# A nanobody against an OmpR/PhoB-type domain, substitution by substitution

Let's begin with the surface that the binder covered. It was a largely helical patch, edged by loops, on a bacterial OmpR/PhoB-type domain-containing protein, and it mixed hydrophobic side chains with polar and charged ones.

Here is the target: MGTLIIDLDKFEVTAEGAKVELTATEFKILQLLASRRGRVLTRDQILDFLWGTEKAVVDRTVDVHIRNLREKLGAAASLIKNIRGVGYKLEE

And here is the starting nanobody: DVQLVESGGGLVQPGGSLRLSCAYSGSLGSTFFMDWYRQAPGKERELVAGIVVTRRTGADSTNYADSVKGRFTISRDSAKNTVYLQMNSLKPEDTAVYYCNANVFRGGRIYNYWGQGTQVTVSS

Predicted structure:
Amino acid sequence: MGTLIIDLDKFEVTAEGAKVELTATEFKILQLLASRRGRVLTRDQILDFLWGTEKAVVDRTVDVHIRNLREKLGAAASLIKNIRGVGYKLEE
Amino acid sequence: DVQLVESGGGLVQPGGSLRLSCAYSGSLGSTFFMDWYRQAPGKERELVAGIVVTRRTGADSTNYADSVKGRFTISRDSAKNTVYLQMNSLKPEDTAVYYCNANVFRGGRIYNYWGQGTQVTVSS
């Protein structure tokens, strides 16, 4: 199980003891999933939380950002679960 | 700034019912989520129920801990700035302080707020 530390005040993430550089969107997604740890958020809910007032985006945009986030998290990427047909959750 | 105030706790016999209210001050916006947690003496705080509120009317989604499924119902009344937890078929094991918790999305950030709690005691 990867170690993931999220510092909301500094907007910093540490994965496996190393600082990870995330885009603003990647950080928001991680923060959102962590705020409902263990519970699935649908792609529509993630879209609504992140882009509801900016512009319309499709579900695939969420998947791309999650993929990039997971690549940056290394071993800790296993904490982000893809619940096929539903959405994503953060869970050990 | 958001403040959460729980009410509706009390003493009830096993098999009874209570409805908890979580009143919130200010606007949470159209997109937020609220959870009910509980903490019994000597135990860790545990999730009881949650509600995700999105921009679409009627698109709220809910979730429940296994121990309360079928007995508890979370709902909201946006006109009253209140989220409810209807607790039916209460058991002594439901005895705890119940807290509401809100996650509010504002200005590109997620803010977390806790209420002070309301005591529920289920005793024969």

Every structure and outcome I'll describe was computed, and none comes from a measurement. Numbering runs sequentially along each chain and follows no antibody scheme.

At the start, the binder's F33 in CDR1 and F105 in CDR3 both lay against the target's L32 and F49. The binder's D35 formed salt bridges with target R36 and R39, while CDR2 covered target Q45 and D48. Each mutant was made from, and compared with, the best design up to that point, which I'll call the template.

## T31G+F33R

The first mutant, T31G+F33R, ranked worse than the starting design. In CDR1, T31 had touched the target's F49, and F33 had rested on its L32, S35, R36 and F49. The mutant could not be placed reliably, so I have no new contacts to describe. An arginine would plausibly be unwelcome among hydrophobic groups and next to another arginine, but the glycine may have contributed too.

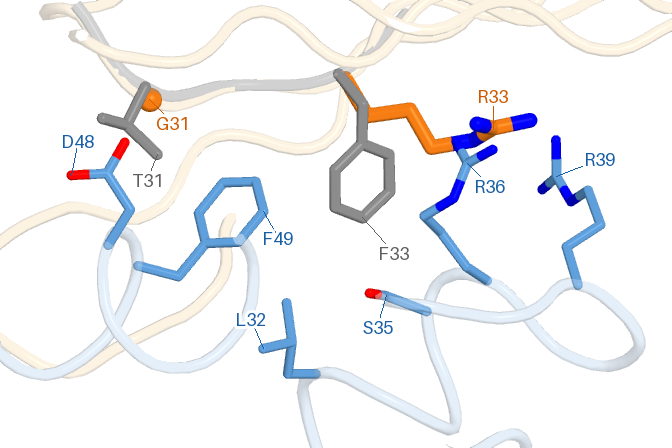
F33R and T31G, laid onto the earlier pose near target L32, R36 and F49, with old side chains gray, new ones orange and target residues blue. Dashes in these pictures mark polar contacts in a single prediction; the discussion ignores those that don't recur across predictions.

## R55S

With R55S, in CDR2, predicted binding was essentially unchanged. The arginine had touched target G52 and formed a salt bridge with target D48. Serine gave those up, but kept the backbone hydrogen bond to D48 and added one from its side chain. One polar interaction may have stood in for another. The starting design remained the template.

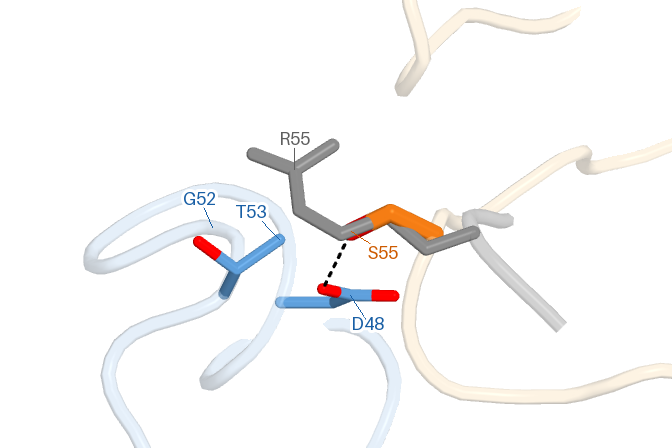
R55S beside the target's D48, G52 and T53.

## F33W

F33W was predicted to bind more tightly, and it became the template. Tryptophan kept the contacts with target S35, R36 and F49, though it lost L32. Elsewhere, binder F105 reached target K28, and the backbone of binder G108 hydrogen-bonded to target Q31, while binder D35 lost its salt bridge with R36. My reading is that the broader ring suited this partly aromatic surface and let CDR3 settle differently.

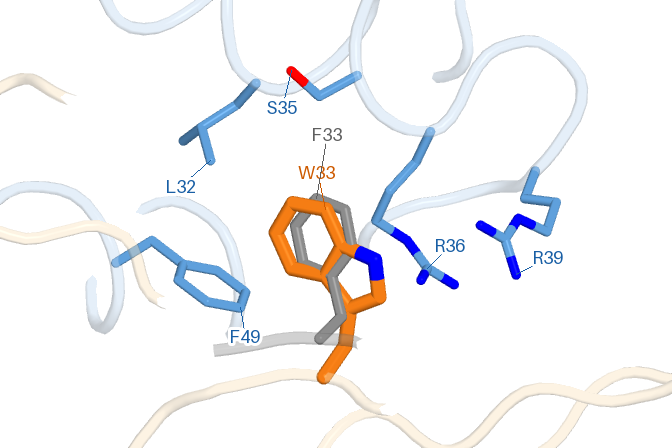
F33W among target L32, S35, R36, R39 and F49.

## S30D+G108L

Computed binding went up with S30D+G108L, and both substitutions were carried forward. Position 30 in CDR1 made no lasting contact as either residue. In CDR3, leucine kept the glycine's backbone hydrogen bond to target Q31 and extended onto target F11, A24, F27 and K28. Binder W33 also traded target S35 for L41 and Q45, and binder D35 switched from target R39 to R36. Covering a hydrophobic patch with leucine is the likely explanation, although this mutant alone did not separate the two changes.

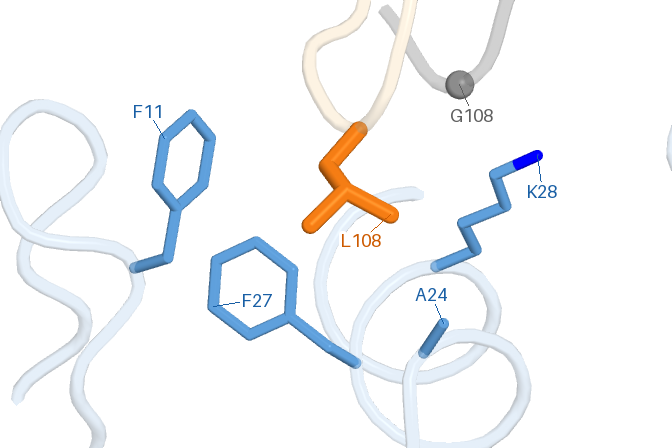
G108L with the target's F11, A24, F27 and K28.

## F32M

F32M, in CDR1, ranked far worse. The phenylalanine had only grazed the target's F49, yet with methionine there was no dependable model of the complex. So little contact doesn't explain so large a loss. Perhaps the ring supported the loop that presented its neighbour, W33.

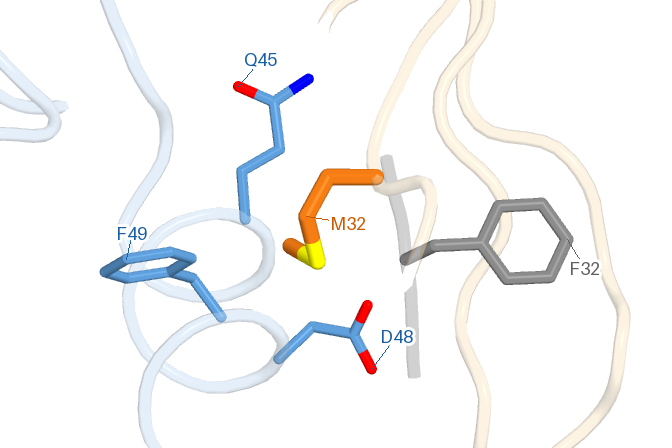
F32M near target Q45, D48 and F49.

## L108N

L108N was expected to be a much weaker binder. Asparagine still touched target F11 and kept the backbone hydrogen bond to Q31, but it lost the target's A24, F27 and K28. Notice that position 108 changed on its own here, to a polar residue of similar size. That supports the idea that the leucine's hydrophobic packing mattered.

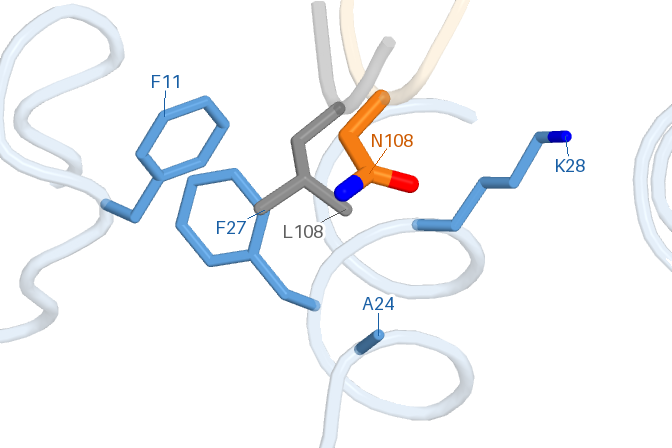
L108N facing target F11, A24, F27 and K28.

## T31L+T54I

Predicted binding was sharply reduced by T31L+T54I. In CDR1, leucine touched target F49 as threonine had. In CDR2, position 54 went from contacting target D48 and G52 to contacting Q45 and D48. The whole binder shifted: its R55 gained hydrogen bonds to target D48, but its W33 came away from target L32 and F49. That lost packing may have outweighed the new bonds, though I can't assign it to either substitution.

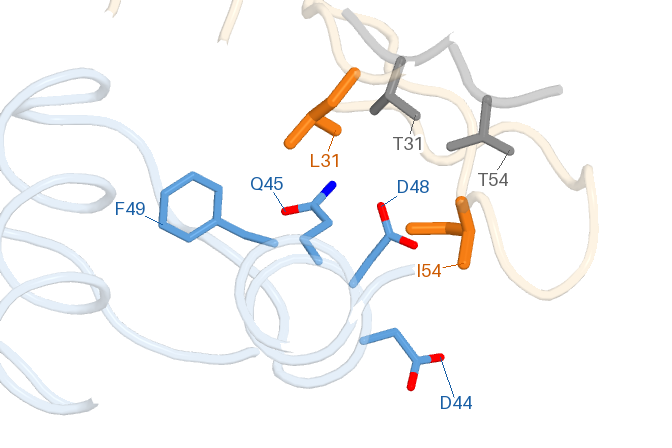
T54I and T31L near target D44, Q45, D48 and F49, with the old binder laid onto the new pose.

## W33L+L108V

The mutant W33L+L108V was predicted to bind more weakly. Leucine at 33 held on to target L32, R36 and F49 but no longer reached L41 or Q45. Valine at 108 retained target F11 and the backbone bond to Q31, and lost A24, F27 and K28. Both replacements were hydrophobic but smaller, which suggests that reach counted at one or both sites.

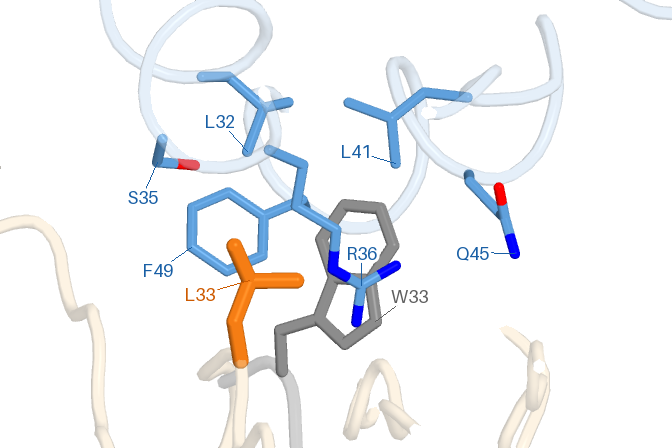
W33L surrounded by target L32, R36, L41, Q45 and F49.

## D35P+F105L

With D35P+F105L, computed binding went down steeply. The template's D35 had paired with target R36, and its F105 had rested on target K28, F49 and L50. No trustworthy pose emerged for the mutant. Proline removed a charge and may have distorted the backbone at the end of CDR1, while leucine removed an aromatic ring from CDR3. Either could have been costly.

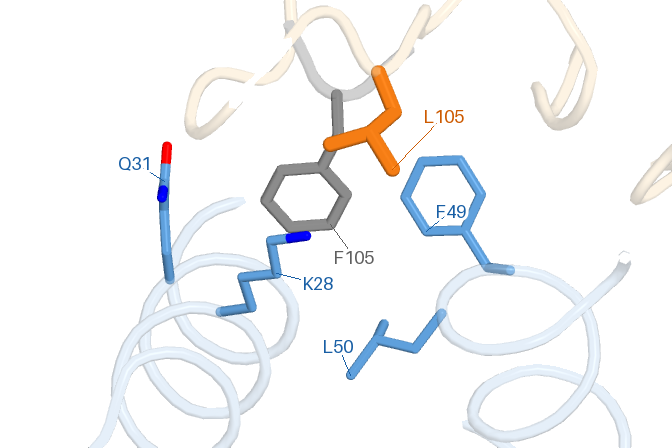
F105L, laid onto the earlier pose, with target K28, Q31, F49 and L50.

## L108R

L108R ranked worse than the template. Arginine preserved the contact with target F11 and the backbone bond to Q31, but lost the target's A24, F27 and K28, just as asparagine and valine had. Length alone was apparently not enough, and a positive charge may have been a poor match for a hydrophobic patch bordered by a lysine.

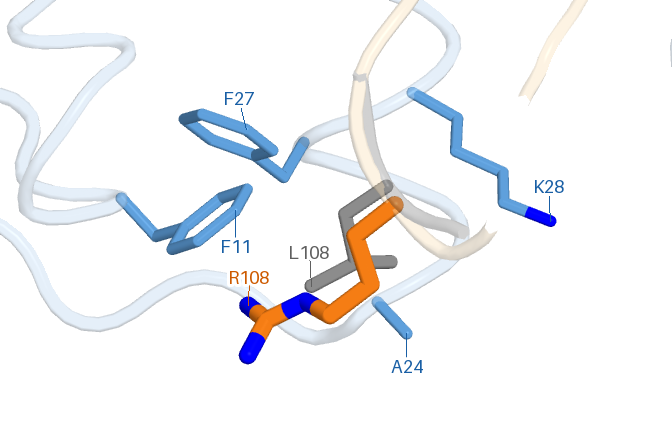
L108R next to the target's F11, A24, F27 and K28.

## R56Y+F105M

R56Y+F105M left predicted binding about where it was, and the template stayed. In CDR2, arginine had touched target K55, whereas tyrosine lay against target T53 and hydrogen-bonded to its backbone. In CDR3, methionine kept target K28 and F49 but lost L50. A flexible hydrophobic chain may have done much of the ring's job, unless the two substitutions offset each other.

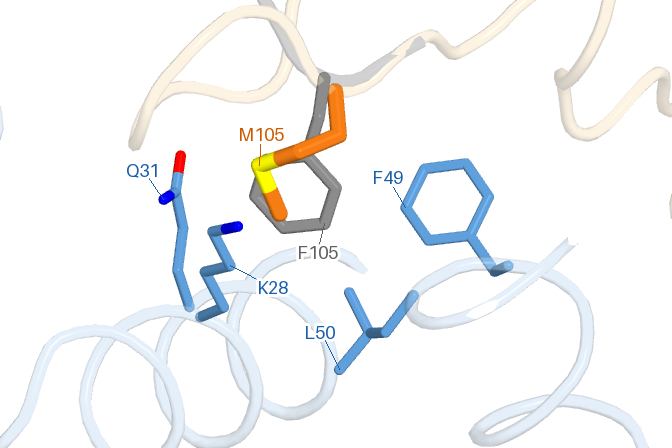
F105M alongside target K28, Q31, F49 and L50.

## V52L

For V52L, in CDR2, predicted binding was reduced. Valine had contacted target Q45, D48 and F49, and leucine lost D48. The effect spread: binder W33 lost target L32, binder T54 lost target G52, and the hydrogen bond from the binder's framework residue S61 moved from D48 to Q45. Leucine branches farther from the backbone than valine, and that shape may have displaced its neighbours.

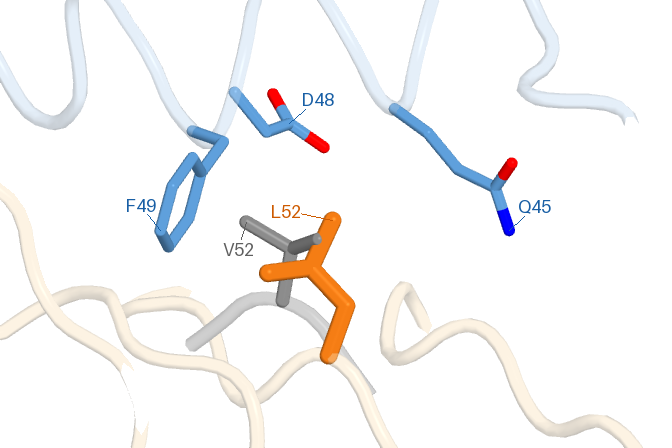
V52L against the target's Q45, D48 and F49.

## D30E

D30E ranked about level with the template and was not kept. Neither acid made a persistent contact with the target, so lengthening this CDR1 side chain while keeping its charge seemed to matter little.

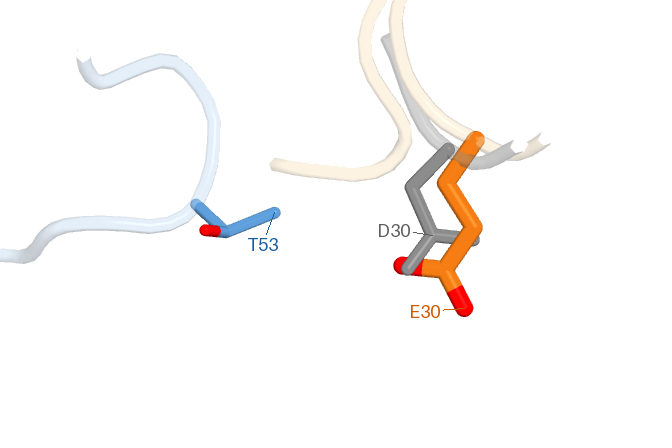
D30E shown with target T53.

## T31N+V52I

T31N+V52I was expected to be a stronger binder, and it took over as the template. Threonine at 31 had rested on target F49; asparagine instead hydrogen-bonded to the backbone of target D48 and touched T53. Isoleucine at 52 retained target Q45, D48 and F49, while the binder's S61 and N63 lost contacts with Q45. Unlike leucine, isoleucine shares valine's branch next to the backbone, which may have preserved the fit. The gain could have come from its extra bulk, the new hydrogen bond, or both.

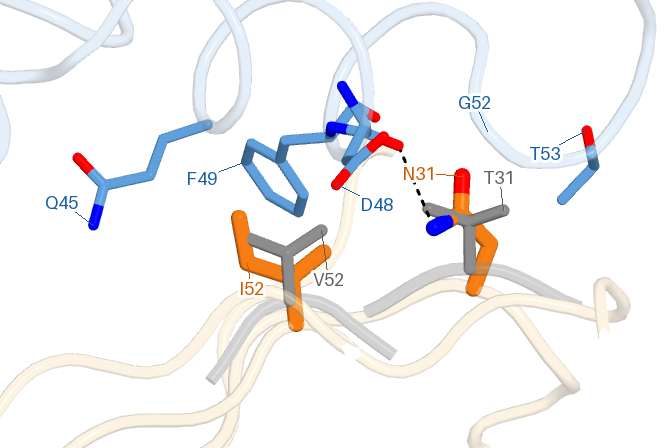
V52I and T31N with target Q45, D48, F49, G52 and T53.

## R109K

Computed binding held steady with R109K, in CDR3. Lysine kept the salt bridge to target D9 but lost the arginine's contact with target L8, and binder N31 slipped off target T53. A positive charge of either kind seemed to serve here. The template kept its arginine.

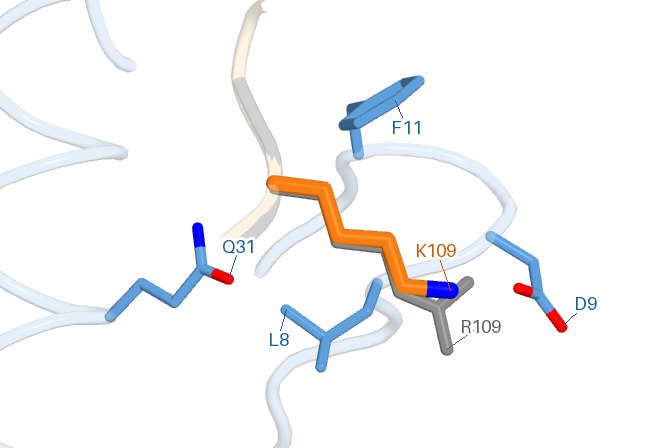
R109K near target L8, D9, F11 and Q31.

## D30I

D30I was predicted to bind more weakly. Aspartate had only brushed the target's T53, and isoleucine found no stable partner, so the contacts don't account for the result. An effect on the shape of CDR1 is one possibility.

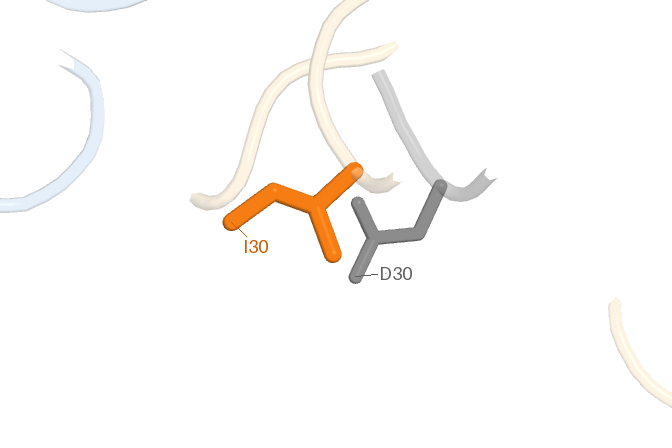
D30I, with the old binder laid onto the new pose and no target residue close enough to draw.

## D35I

D35I ranked far worse. Aspartate had formed a salt bridge with target R36, and with isoleucine the binder's position on the target became uncertain. This time position 35 changed alone, so I infer that the charge pair was important. Its loss might also have been enough to explain D35P+F105L.

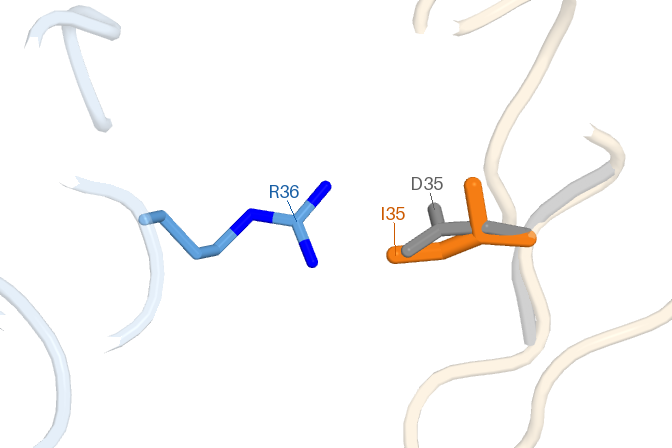
D35I, laid onto the earlier pose, beside target R36.

## D30L+R55N

With D30L+R55N, predicted binding was roughly unchanged, and neither substitution was adopted. Leucine at 30 lost the aspartate's faint contact with target T53, while asparagine at 55 touched T53 as arginine had. That agreed with the tolerance we saw for R55S. It also cautioned against blaming the D30I result on hydrophobicity alone.

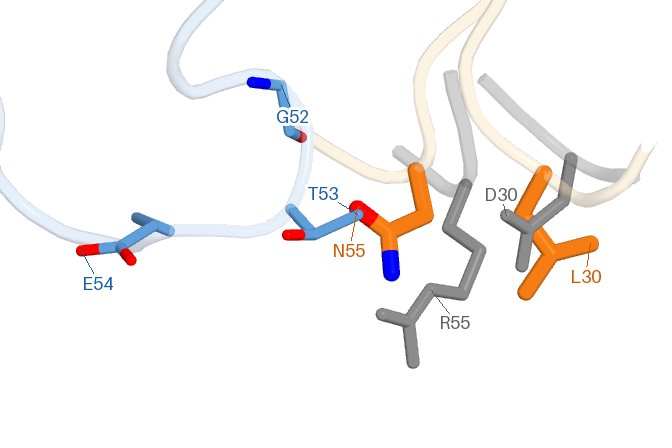
R55N and D30L with the target's G52, T53 and E54.

## The final design: S30D+T31N+F33W+V52I+G108L

The best design overall was the template left by T31N+V52I. It ranked far better than the start, and its interface was predicted with confidence.

Here is its sequence: DVQLVESGGGLVQPGGSLRLSCAYSGSLGDNFWMDWYRQAPGKERELVAGIIVTRRTGADSTNYADSVKGRFTISRDSAKNTVYLQMNSLKPEDTAVYYCNANVFRGLRIYNYWGQGTQVTVSS

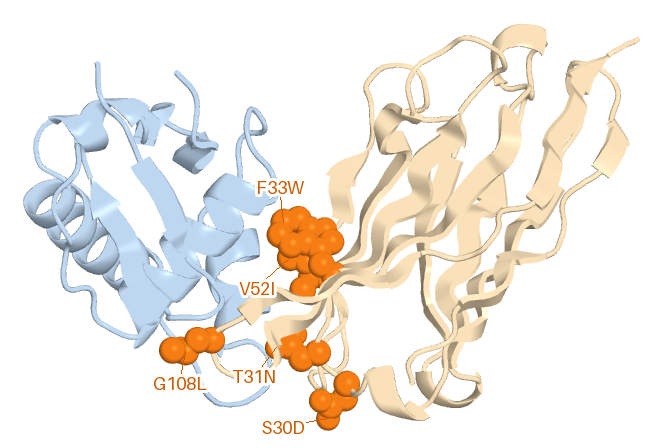
The whole final complex, with the target pale blue, the binder pale orange and the side chains that differ from the start as orange spheres.

So what did this target want from a binder? The predictions favored a large aromatic residue at binder position 33, where tryptophan spanned target L32, R36, L41, Q45 and F49. They favored leucine at 108, over target F11, A24, F27 and K28, and aspartate at 35, opposite target R36. At 52 they favored a beta-branched hydrophobic side chain, with the best result from isoleucine paired with asparagine at 31. The binder's F105 and I110 completed the hydrophobic cover over target F49, and either arginine or lysine at 109 paired with target D9.

The predictions argued against removing the acid at binder position 35, putting polar or charged residues at 108, shrinking 33 and 108 together, placing leucine at 52, or combining T31L with T54I. Position 55 was forgiving, and 30 tolerated some changes, though not isoleucine. They also favored keeping the binder's F32, which hardly met the target and still could not be exchanged for methionine without a large predicted loss.